# Nanobody mutations at a helical surface of a Chitinimonas isomerase

A proline set within a helix marks the modelled binding site on the target, 5-carboxymethyl-2-hydroxymuconate isomerase from Chitinimonas. The binder is a nanobody of 119 residues. Every structure and outcome described here is computed, and none comes from measurement.

Target sequence: MPHITLEYSDNLPDQPDFRALFAELHQALVSLGDVQVNDIKSRAIKLTDWYAGDGNPRHAFVHLKLYFINRRTDEFKRRALAVMQPIVAAHYATSLNERDCQLCFELVDIQGDYYAKIVSN

Starting binder: QLQLVESGGGLVQPGGSLRLSCEASGSSISNDHVAWYRQAPGKQRELVAWISDEGDTRYADSVKGRFTISRDNAKNTVYLQMNSLRPEDTAIYYCAAQEKRGYIIRYHWGKGTPVTVSS

This is the structural model for those sequences.
């Protein structure tokens, strides 16, 4: 744990190198302290069935959910969201300029009693 | 409307120094996070340095120890001091401000200032 899920509408002009993007995000999270790089798992999900606002085809979005077990301070959570924003914005710079694009960031608290991970030997 | 104008770019030899300025007008950036980005031709734009509204800083690994971001809120300006420049630092450098209104962040981009490092 943590997990990153990045969902995006399929009308964005940017095509990020997601391996590079997630590597940058993982390093940024580790820099906050008390985060181990090998615990972070990230994925990008291209959305083909979506609708935004009033349906204007210029509407576009990226939604990043960062999942943490709910034991972190509010300050840590705010810093975690803040450190990711400039990195994702770099990868979607054209989309921000050429579309009505929203990059949305959300931290999702996970109750520790409802999360489990099996590790290999 | 918030507008950002970068200046201070130019041609410099390897090992040289430049100081970039990002001057804001139209509104104050004192409560905004501000970042420097760079983009070389045919490459993706990358984050170089970031400074929070409270003065916390972060740097890309490729520039740590060589670049320093700073802000002067009285002048509505953010700086990037670039020392020990290398040919791989050649790019157009962009300033961006994160204007926060509650949970909504508006990104404002400058038009860029070119930096060329070559012998």
């Amino acid at each position: 744990m943590p997990h990153i899920t990045l969902e995006y509408s399929d009308n964005l002009p940017d095509q990020p190198d997601f391996r590079a993007l997630f590597a940058e995000l993982h390093q940024a999270l580790v820099s906050l302290g008390d985060v181990q790089v090998n615990d972070i798992k990230s994925r990008a999900i291209k959305l083909t069935d979506w609708y935004a606002g009033d349906g204007n085809p210029r509407h576009a979005f990226v939604h990043l959910k960062l999942y943490f077990i709910n034991r972190r301070t509010d300050e840590f959570k705010r810093r975690a969201l803040a450190v990711m924003q400039p990195i994702v914005a770099a990868h979607y710079a054209t989309s921000l300029n050429e579309r009505d694009c929203q990059l949305c960031f959300e931290l999702v608290d996970i109750q520790g009693d409802y999360y489990a991970k099996i590790v290999s030997n | 409307q918030l507008q950002l104008v970068e200046s201070g770019g130019g041609l410099v030899q390897p090992g040289g120094s430049l100081r970039l300025s990002c001057e804001a007008s139209g509104s104050s950036i004192s409560n905004d996070h501000v970042a420097w980005y760079r983009q070389a031709p045919g490459k993706q734009r990358e984050l170089v340095a970031w400074i929070s509204d409270e003065g916390d800083t972060r740097y890309a690994d490729s520039v740590k120890g060589r670049f320093t971001i700073s802000r002067d809120n009285a002048k509505n300006t953010v700086y990037l001091q670039m020392n020990s420049l290398r040919p791989e630092d050649t790019a157009i450098y962009y300033c961006a401000a994160q204007e926060k209104r509650g949970y909504i962040i508006r990104y404002h981009w400058g038009k860029g200032t070119p930096v060329t490092v070559s012998s």

Residues are numbered sequentially along each chain, without an antibody numbering scheme. In the starting model the proline, target P86, lies against binder Y37, L47 and W50. Binder Y37 also hydrogen bonds to its backbone and touches target A90, while binder R45 and Y107 rest on target A93 and A89, respectively. Further hydrogen bonds join binder Q44, R58 and Q98 to target H91, S31 and Q85, in that order.

A script chooses the mutations. Each variant is built on and compared with the current lead, the best design so far.

## The CDR3 edge and the CDR2 flank

Y107->I in CDR3, when compared with the starting binder, produces much tighter predicted binding. The tyrosine lies against target A89, whereas isoleucine only grazes it, so added contact does not explain the gain. A compact aliphatic side chain may be easier to accommodate here than an aromatic ring. This variant becomes the current lead.

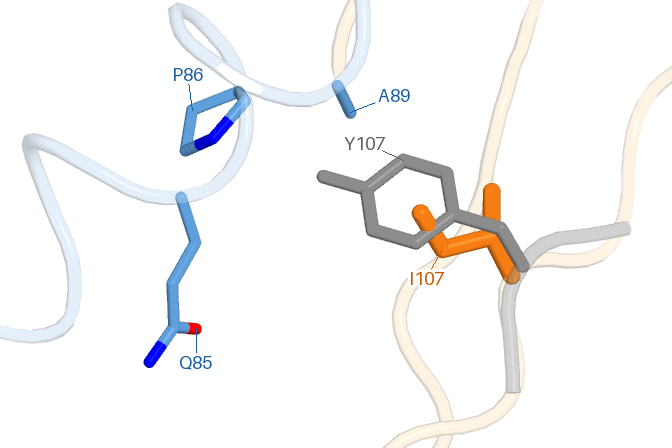
Binder Y107->I is shown beside target Q85, P86 and A89, with the old side chain gray, the new one orange and target residues blue. These views use one predicted model apiece and draw its polar contacts as dashes; the text follows the consensus of the predictions, so the two can differ.

For the D56->I+R58->K variant, predicted binding is much weaker than that of the current lead. In CDR2, isoleucine settles against target R79, which the aspartate hardly reaches. Lysine keeps the arginine's contact with target V83, loses A28 and hydrogen bonds to S31. Removing a negative charge near a target arginine may be costly, but the two effects cannot be separated. Neither mutation is kept.

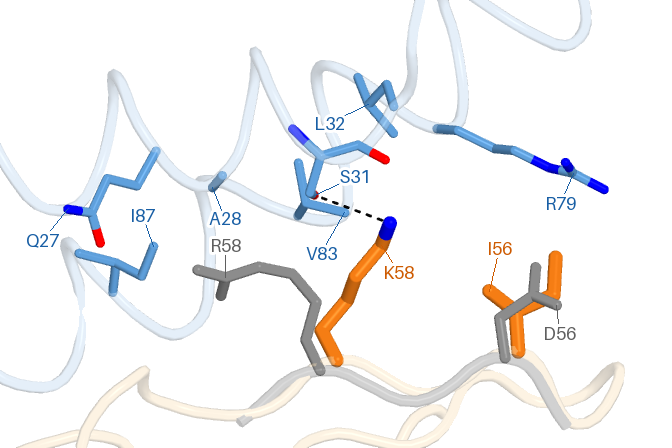
Binder D56->I+R58->K is shown with target A28, S31, R79 and V83 among the surrounding residues.

## CDR1 and the periphery

Under N31->I, the interface is predicted to become weaker. Neither side chain at this CDR1 position holds a lasting contact with the target, so the contacts offer no explanation. The binder keeps N31.

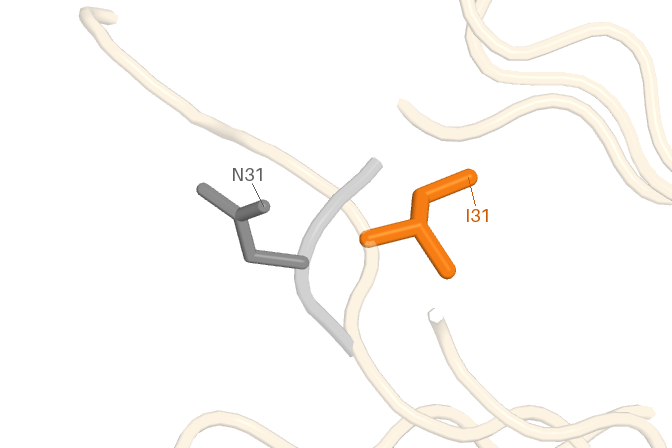
Binder N31->I is shown with the old binder overlaid on the new pose and no target residue near enough to draw.

H33->N+T57->I is expected to make the nanobody a tighter binder than the current lead. Binder position 33 skims target A82 with either side chain, and position 57 in CDR2 has no stable contact before or after. The hydrogen bond from binder Q98 to target Q85 disappears. These changes do not account for the gain, and neither mutation can be credited alone. Both are carried forward.

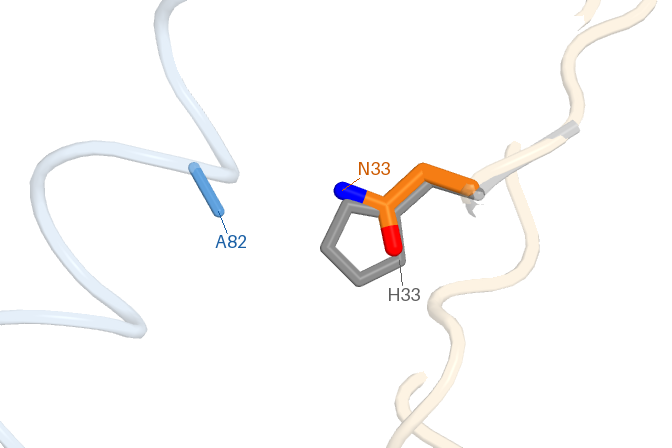
Binder H33->N is shown next to target A82.

## The charged residues of CDR2

E54->R+D56->T, compared with the current lead, produces much looser predicted binding. Arginine removes the close approach of like charges between binder E54 and target E75 but finds no lasting partner. Threonine gives up the salt bridge that binder D56 now forms with target R79. Losing that attraction plausibly outweighs any relief from repulsion, and the pair is dropped.

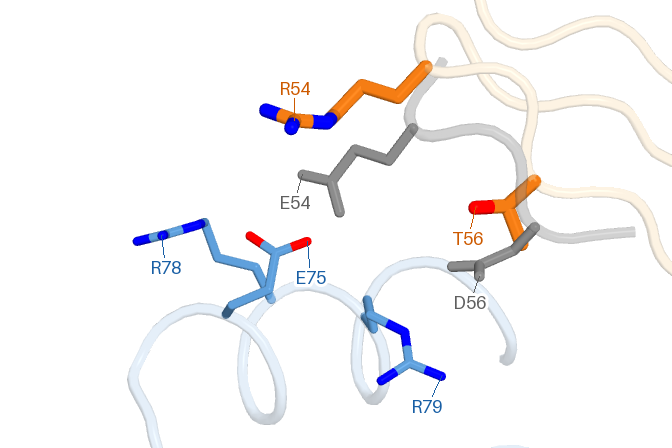
Binder E54->R+D56->T is shown with target E75, R78 and R79.

The D56->K variant has weaker computed binding than the current lead. The salt bridge to target R79 gives way to a glancing contact between positively charged side chains. A new hydrogen bond from binder D61 to target Q27 apparently does not compensate. The result suggests that a negative charge is useful at position 56 in this lead, and the aspartate stays.

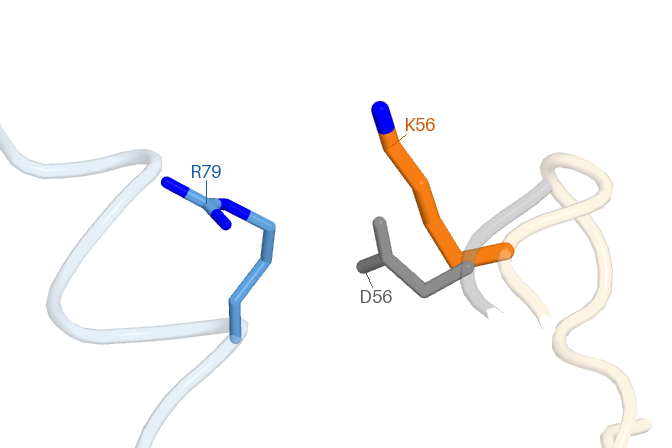
Binder D56->K is shown beside target R79.

## The helix face around target P86 and its borders

Under W50->Y+I107->F, the modelled interface becomes much weaker. Binder W50 in CDR2 spans target A82, V83 and P86, a nonpolar patch on adjacent helical turns, while the smaller tyrosine covers only P86. Phenylalanine sits more firmly on target A89 than isoleucine does, and binder Q44 and Q98 gain hydrogen bonds to the target H91 backbone and Q85, respectively. Either mutation could cause the loss, and both are discarded.

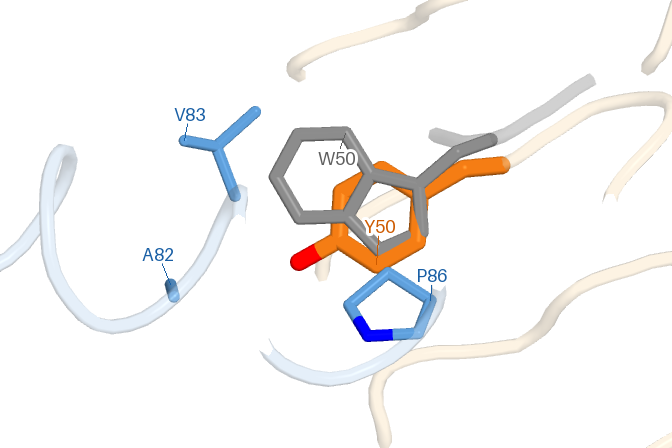
Binder W50->Y is shown against target A82, V83 and P86.

W50->Y+I107->M is predicted to make the nanobody a looser binder, and the current lead stands. Tyrosine again loses target A82 and V83. Methionine brushes target A89, where isoleucine brushes both A89 and L96. Since this variant differs from the preceding one only at binder position 107, its smaller loss suggests that a flexible chain is better tolerated there than a ring.

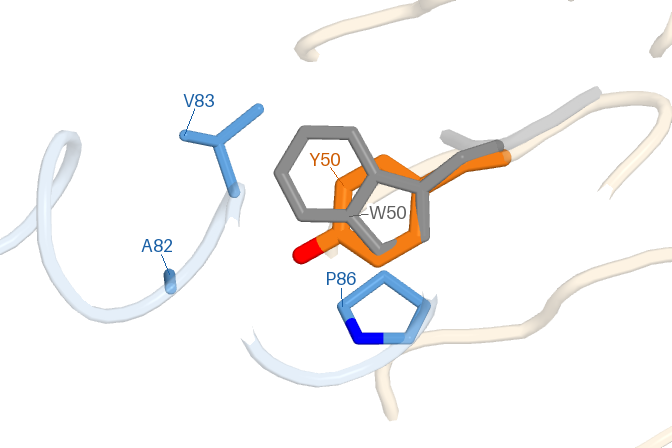
The W50->Y mutation of this binder variant is shown with target A82, V83 and P86.

W50->L alone produces much looser predicted binding than the current lead and is not retained. Leucine keeps target P86 but no longer covers A82 or V83. Binder D56 loses its salt bridge to target R79 and binder E54 parts from target E75, while binder Q44 and R45 gain contacts with target H91 and A90. Hydrophobicity by itself appears insufficient at position 50, where the broad indole may also help seat CDR2.

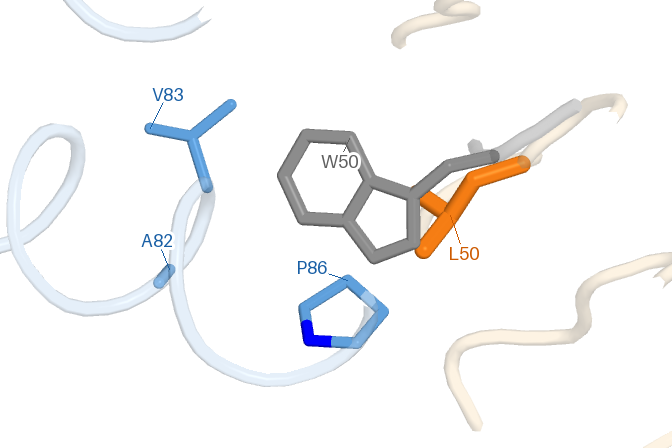
Binder W50->L is shown facing target A82, V83 and P86.

For the R58->V variant, predicted binding is on par with that of the current lead. Valine trades the arginine's contact with target A28 for one with V83, and binder Q98 regains its hydrogen bond to target Q85. One nonpolar contact seems to substitute for the other, with no evident need for the positive charge. The binder retains R58.

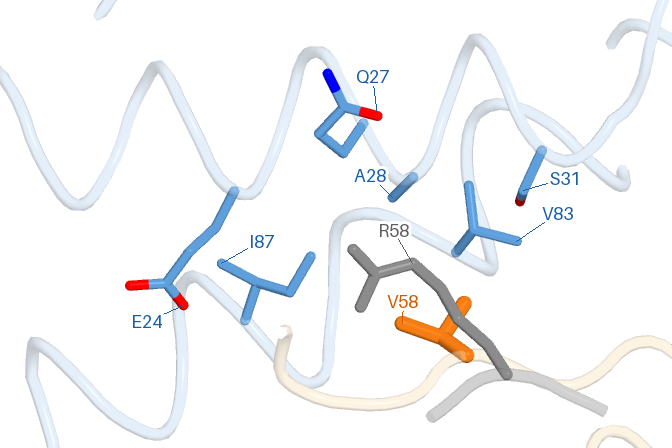
Binder R58->V is shown among target E24, Q27, A28, S31, V83 and I87.

Under W50->E+D56->F, the interface is expected to become much weaker. The binder can no longer be placed reliably on the target, so its new contacts are unknown. The mutations put a charge where tryptophan covers target A82, V83 and P86, and a nonpolar ring where aspartate pairs with target R79. Both are plausible chemical mismatches, and neither is kept.

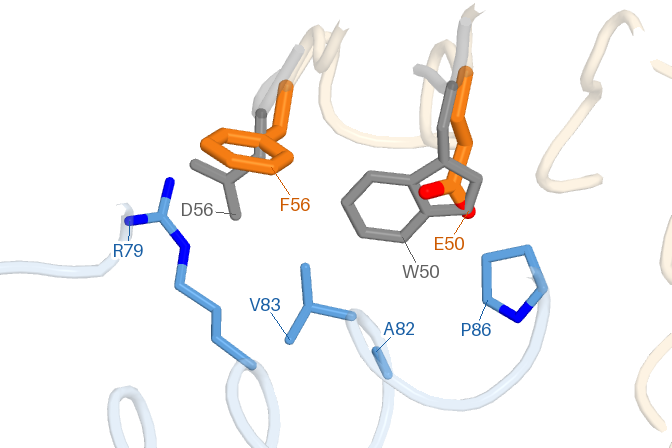
Binder W50->E+D56->F is shown with target R79, A82, V83 and P86.

## CDR3 beside target Q85 and A89

I107->E is predicted to make the nanobody a far looser binder than the current lead. Isoleucine lightly touches target A89 and L96, whereas the glutamate variant has no dependable bound arrangement. A carboxylate beside these nonpolar residues would probably shed water without gaining a partner. The binder keeps I107.

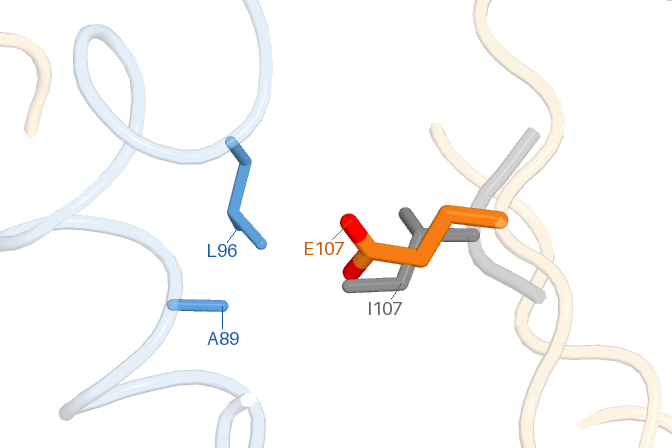
Binder I107->E is shown near target A89 and L96.

Q98->T, when compared with the current lead, produces equivalent predicted binding. The glutamine makes only marginal contact with target Q85 and P86, and the shorter threonine makes none that persists. This side chain appears to contribute little, and the lead is unchanged.

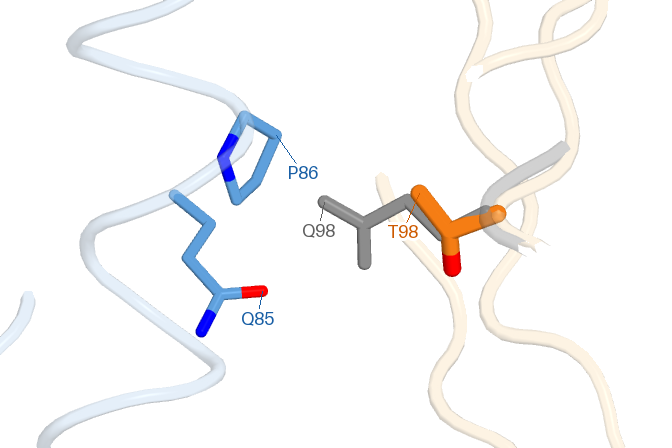
Binder Q98->T is shown beside target Q85 and P86.

## CDR2 and its neighbours along the helix

The E54->W variant has stronger predicted binding than the current lead. Glutamate sits near the like charge of target E75, whereas tryptophan lies across target R78, R79, A82 and V83. An indole can stack against arginines and cover small nonpolar side chains, which probably suits this mixed surface.

The nearby charges also rearrange. Binder D53 gains a salt bridge to target R78, binder D56 loses its bridge to target R79, and binder K100 comes close to the like charge of target R78. The variant becomes the current lead.

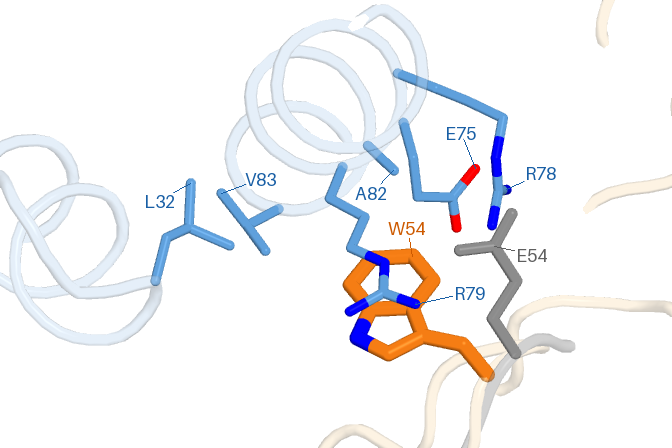
Binder E54->W is shown with target L32, E75, R78, R79, A82 and V83.

Under W50->Y, now made alone, the modelled interface becomes weaker. Tyrosine holds target P86 but releases A82 and V83, and binder W54 also loses target V83. Binder D53 and K100 part from target R78, while binder D56 pairs again with target R79. The larger ring at position 50 thus seems to support the packing of W54 as well as its own, and it stays.

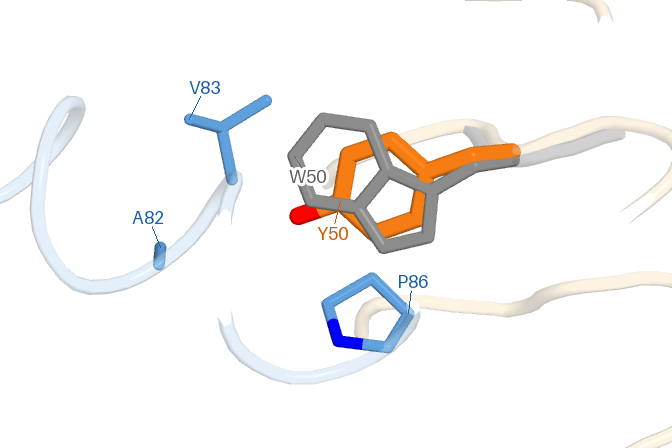
Binder W50->Y is shown alongside target A82, V83 and P86.

W50->V+R58->M is expected to make the nanobody a much looser binder. Valine reaches only target P86, and methionine keeps target A28 without the arginine's hydrogen bond to S31. Binder W54 shifts from target A82 toward E75, binder D53 loses its salt bridge, and binder R45 leaves target A93. Binder N33 and D56 find new contacts at target A82 and L32, respectively. Such widespread changes suggest a less favorable seating on the helix, and the pair is rejected.

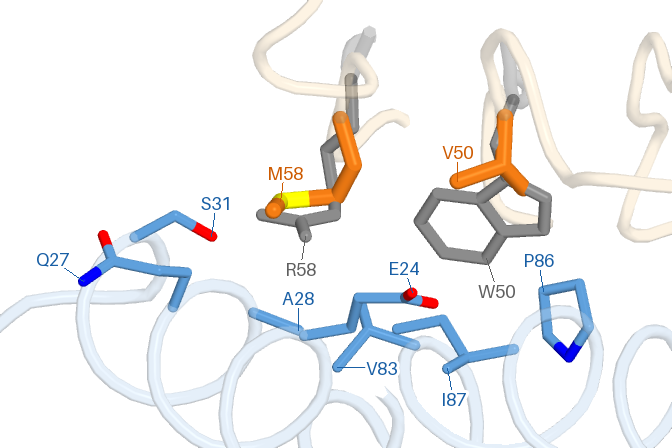
Binder W50->V+R58->M is shown with target residues including A28, S31, V83 and P86.

N33->F+R58->S, compared with the current lead, produces much looser computed binding. Phenylalanine reaches target P86, where asparagine only skims A82, and serine gives up the arginine's contacts with target A28 and S31. Binder W50 loses target A82 and P86, and binder D53 loses target R78. The new ring may displace W50, although its effect is not isolated. Neither mutation is carried forward.

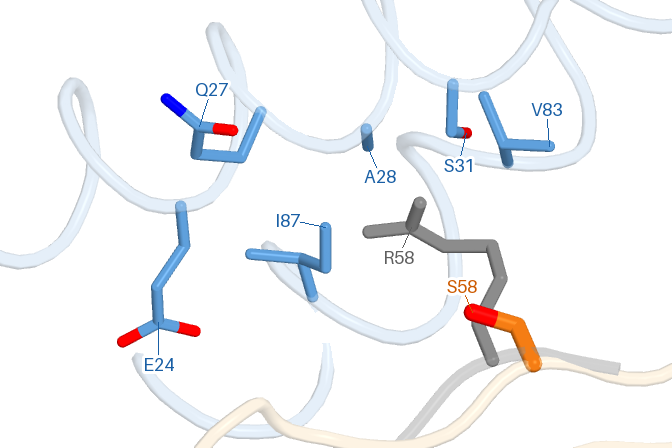
Binder R58->S is shown among target E24, Q27, A28, S31, V83 and I87.

For the A35->G variant, predicted binding is about level with that of the current lead. Neither residue has a steady contact with the target. Binder Y37 loses its hydrogen bond to the target P86 backbone while binder Q98 gains one to target Q85, and these changes may offset each other. The binder keeps A35.

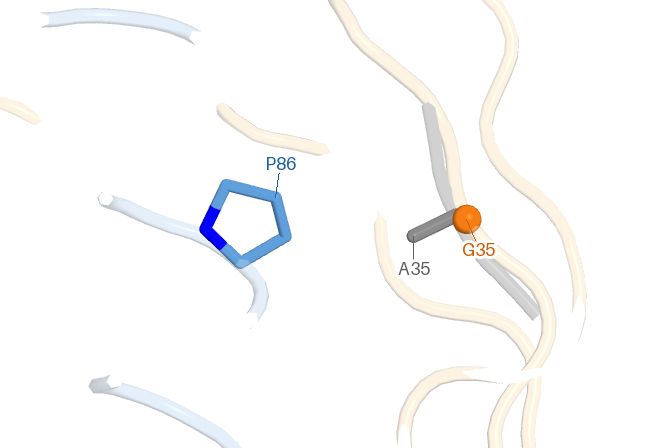
Binder A35->G is shown near target P86.

Under W54->E+I107->Y, which restores two starting residues, the interface is predicted to become much weaker. Glutamate merely grazes target R79 in place of the tryptophan's broad coverage, and binder D53 loses its bridge to target R78. Tyrosine again lies on target A89, and binder D56, R58 and Q98 recover contacts with target R79, V83 and Q85, respectively. The loss agrees with the earlier single mutations at both positions, and the lead stands.

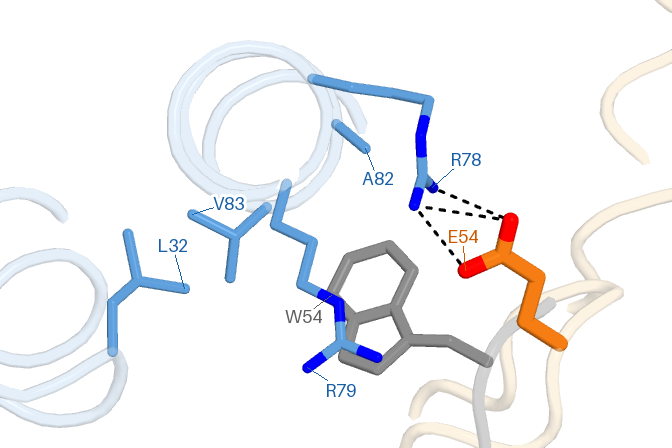
Binder W54->E is shown with target L32, R78, R79, A82 and V83.

## The whole interface

The best design overall carries H33->N+E54->W+T57->I+Y107->I. Its interface is modelled with confidence, and its predicted binding is much stronger than that of the starting binder.

Final binder: QLQLVESGGGLVQPGGSLRLSCEASGSSISNDNVAWYRQAPGKQRELVAWISDWGDIRYADSVKGRFTISRDNAKNTVYLQMNSLRPEDTAIYYCAAQEKRGYIIRIHWGKGTPVTVSS

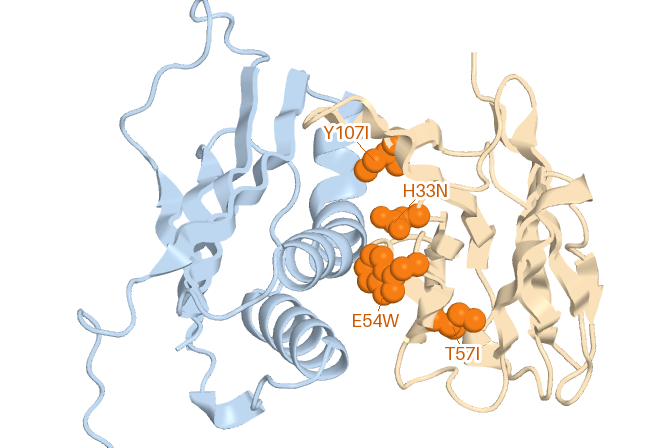
The final complex is shown with the target pale blue, the binder pale orange and the side chains that differ from the start as orange spheres.

The predictions favor broad aromatic coverage of the target helix from R78 to P86. Tryptophan at binder position 50 covers target A82, V83 and P86, and tryptophan at 54 extends that surface over target R78 and R79, with binder D53 supplying a countercharge. Binder framework residues Y37, R45 and L47 cover the stretch from target P86 to A93, although no variant tests them.

At binder position 107 the predictions favor isoleucine, despite its light contact, over an aromatic or acidic side chain. Aspartate is preferred to lysine at 56, at least while it pairs with target R79. Binder N33 and I57 are supported only as a pair. Valine at 58, threonine at 98 and glycine at 35 are each tolerated without benefit.

The predictions argue against shrinking binder W50, placing isoleucine at 31, or leaving glutamate at 54 beside target E75. Extra hydrogen bonds are a poor guide, since several variants gain them and still have weaker predicted binding. In these models, the target chiefly rewards two broad indoles on its helix and a compact aliphatic side chain beside its A89.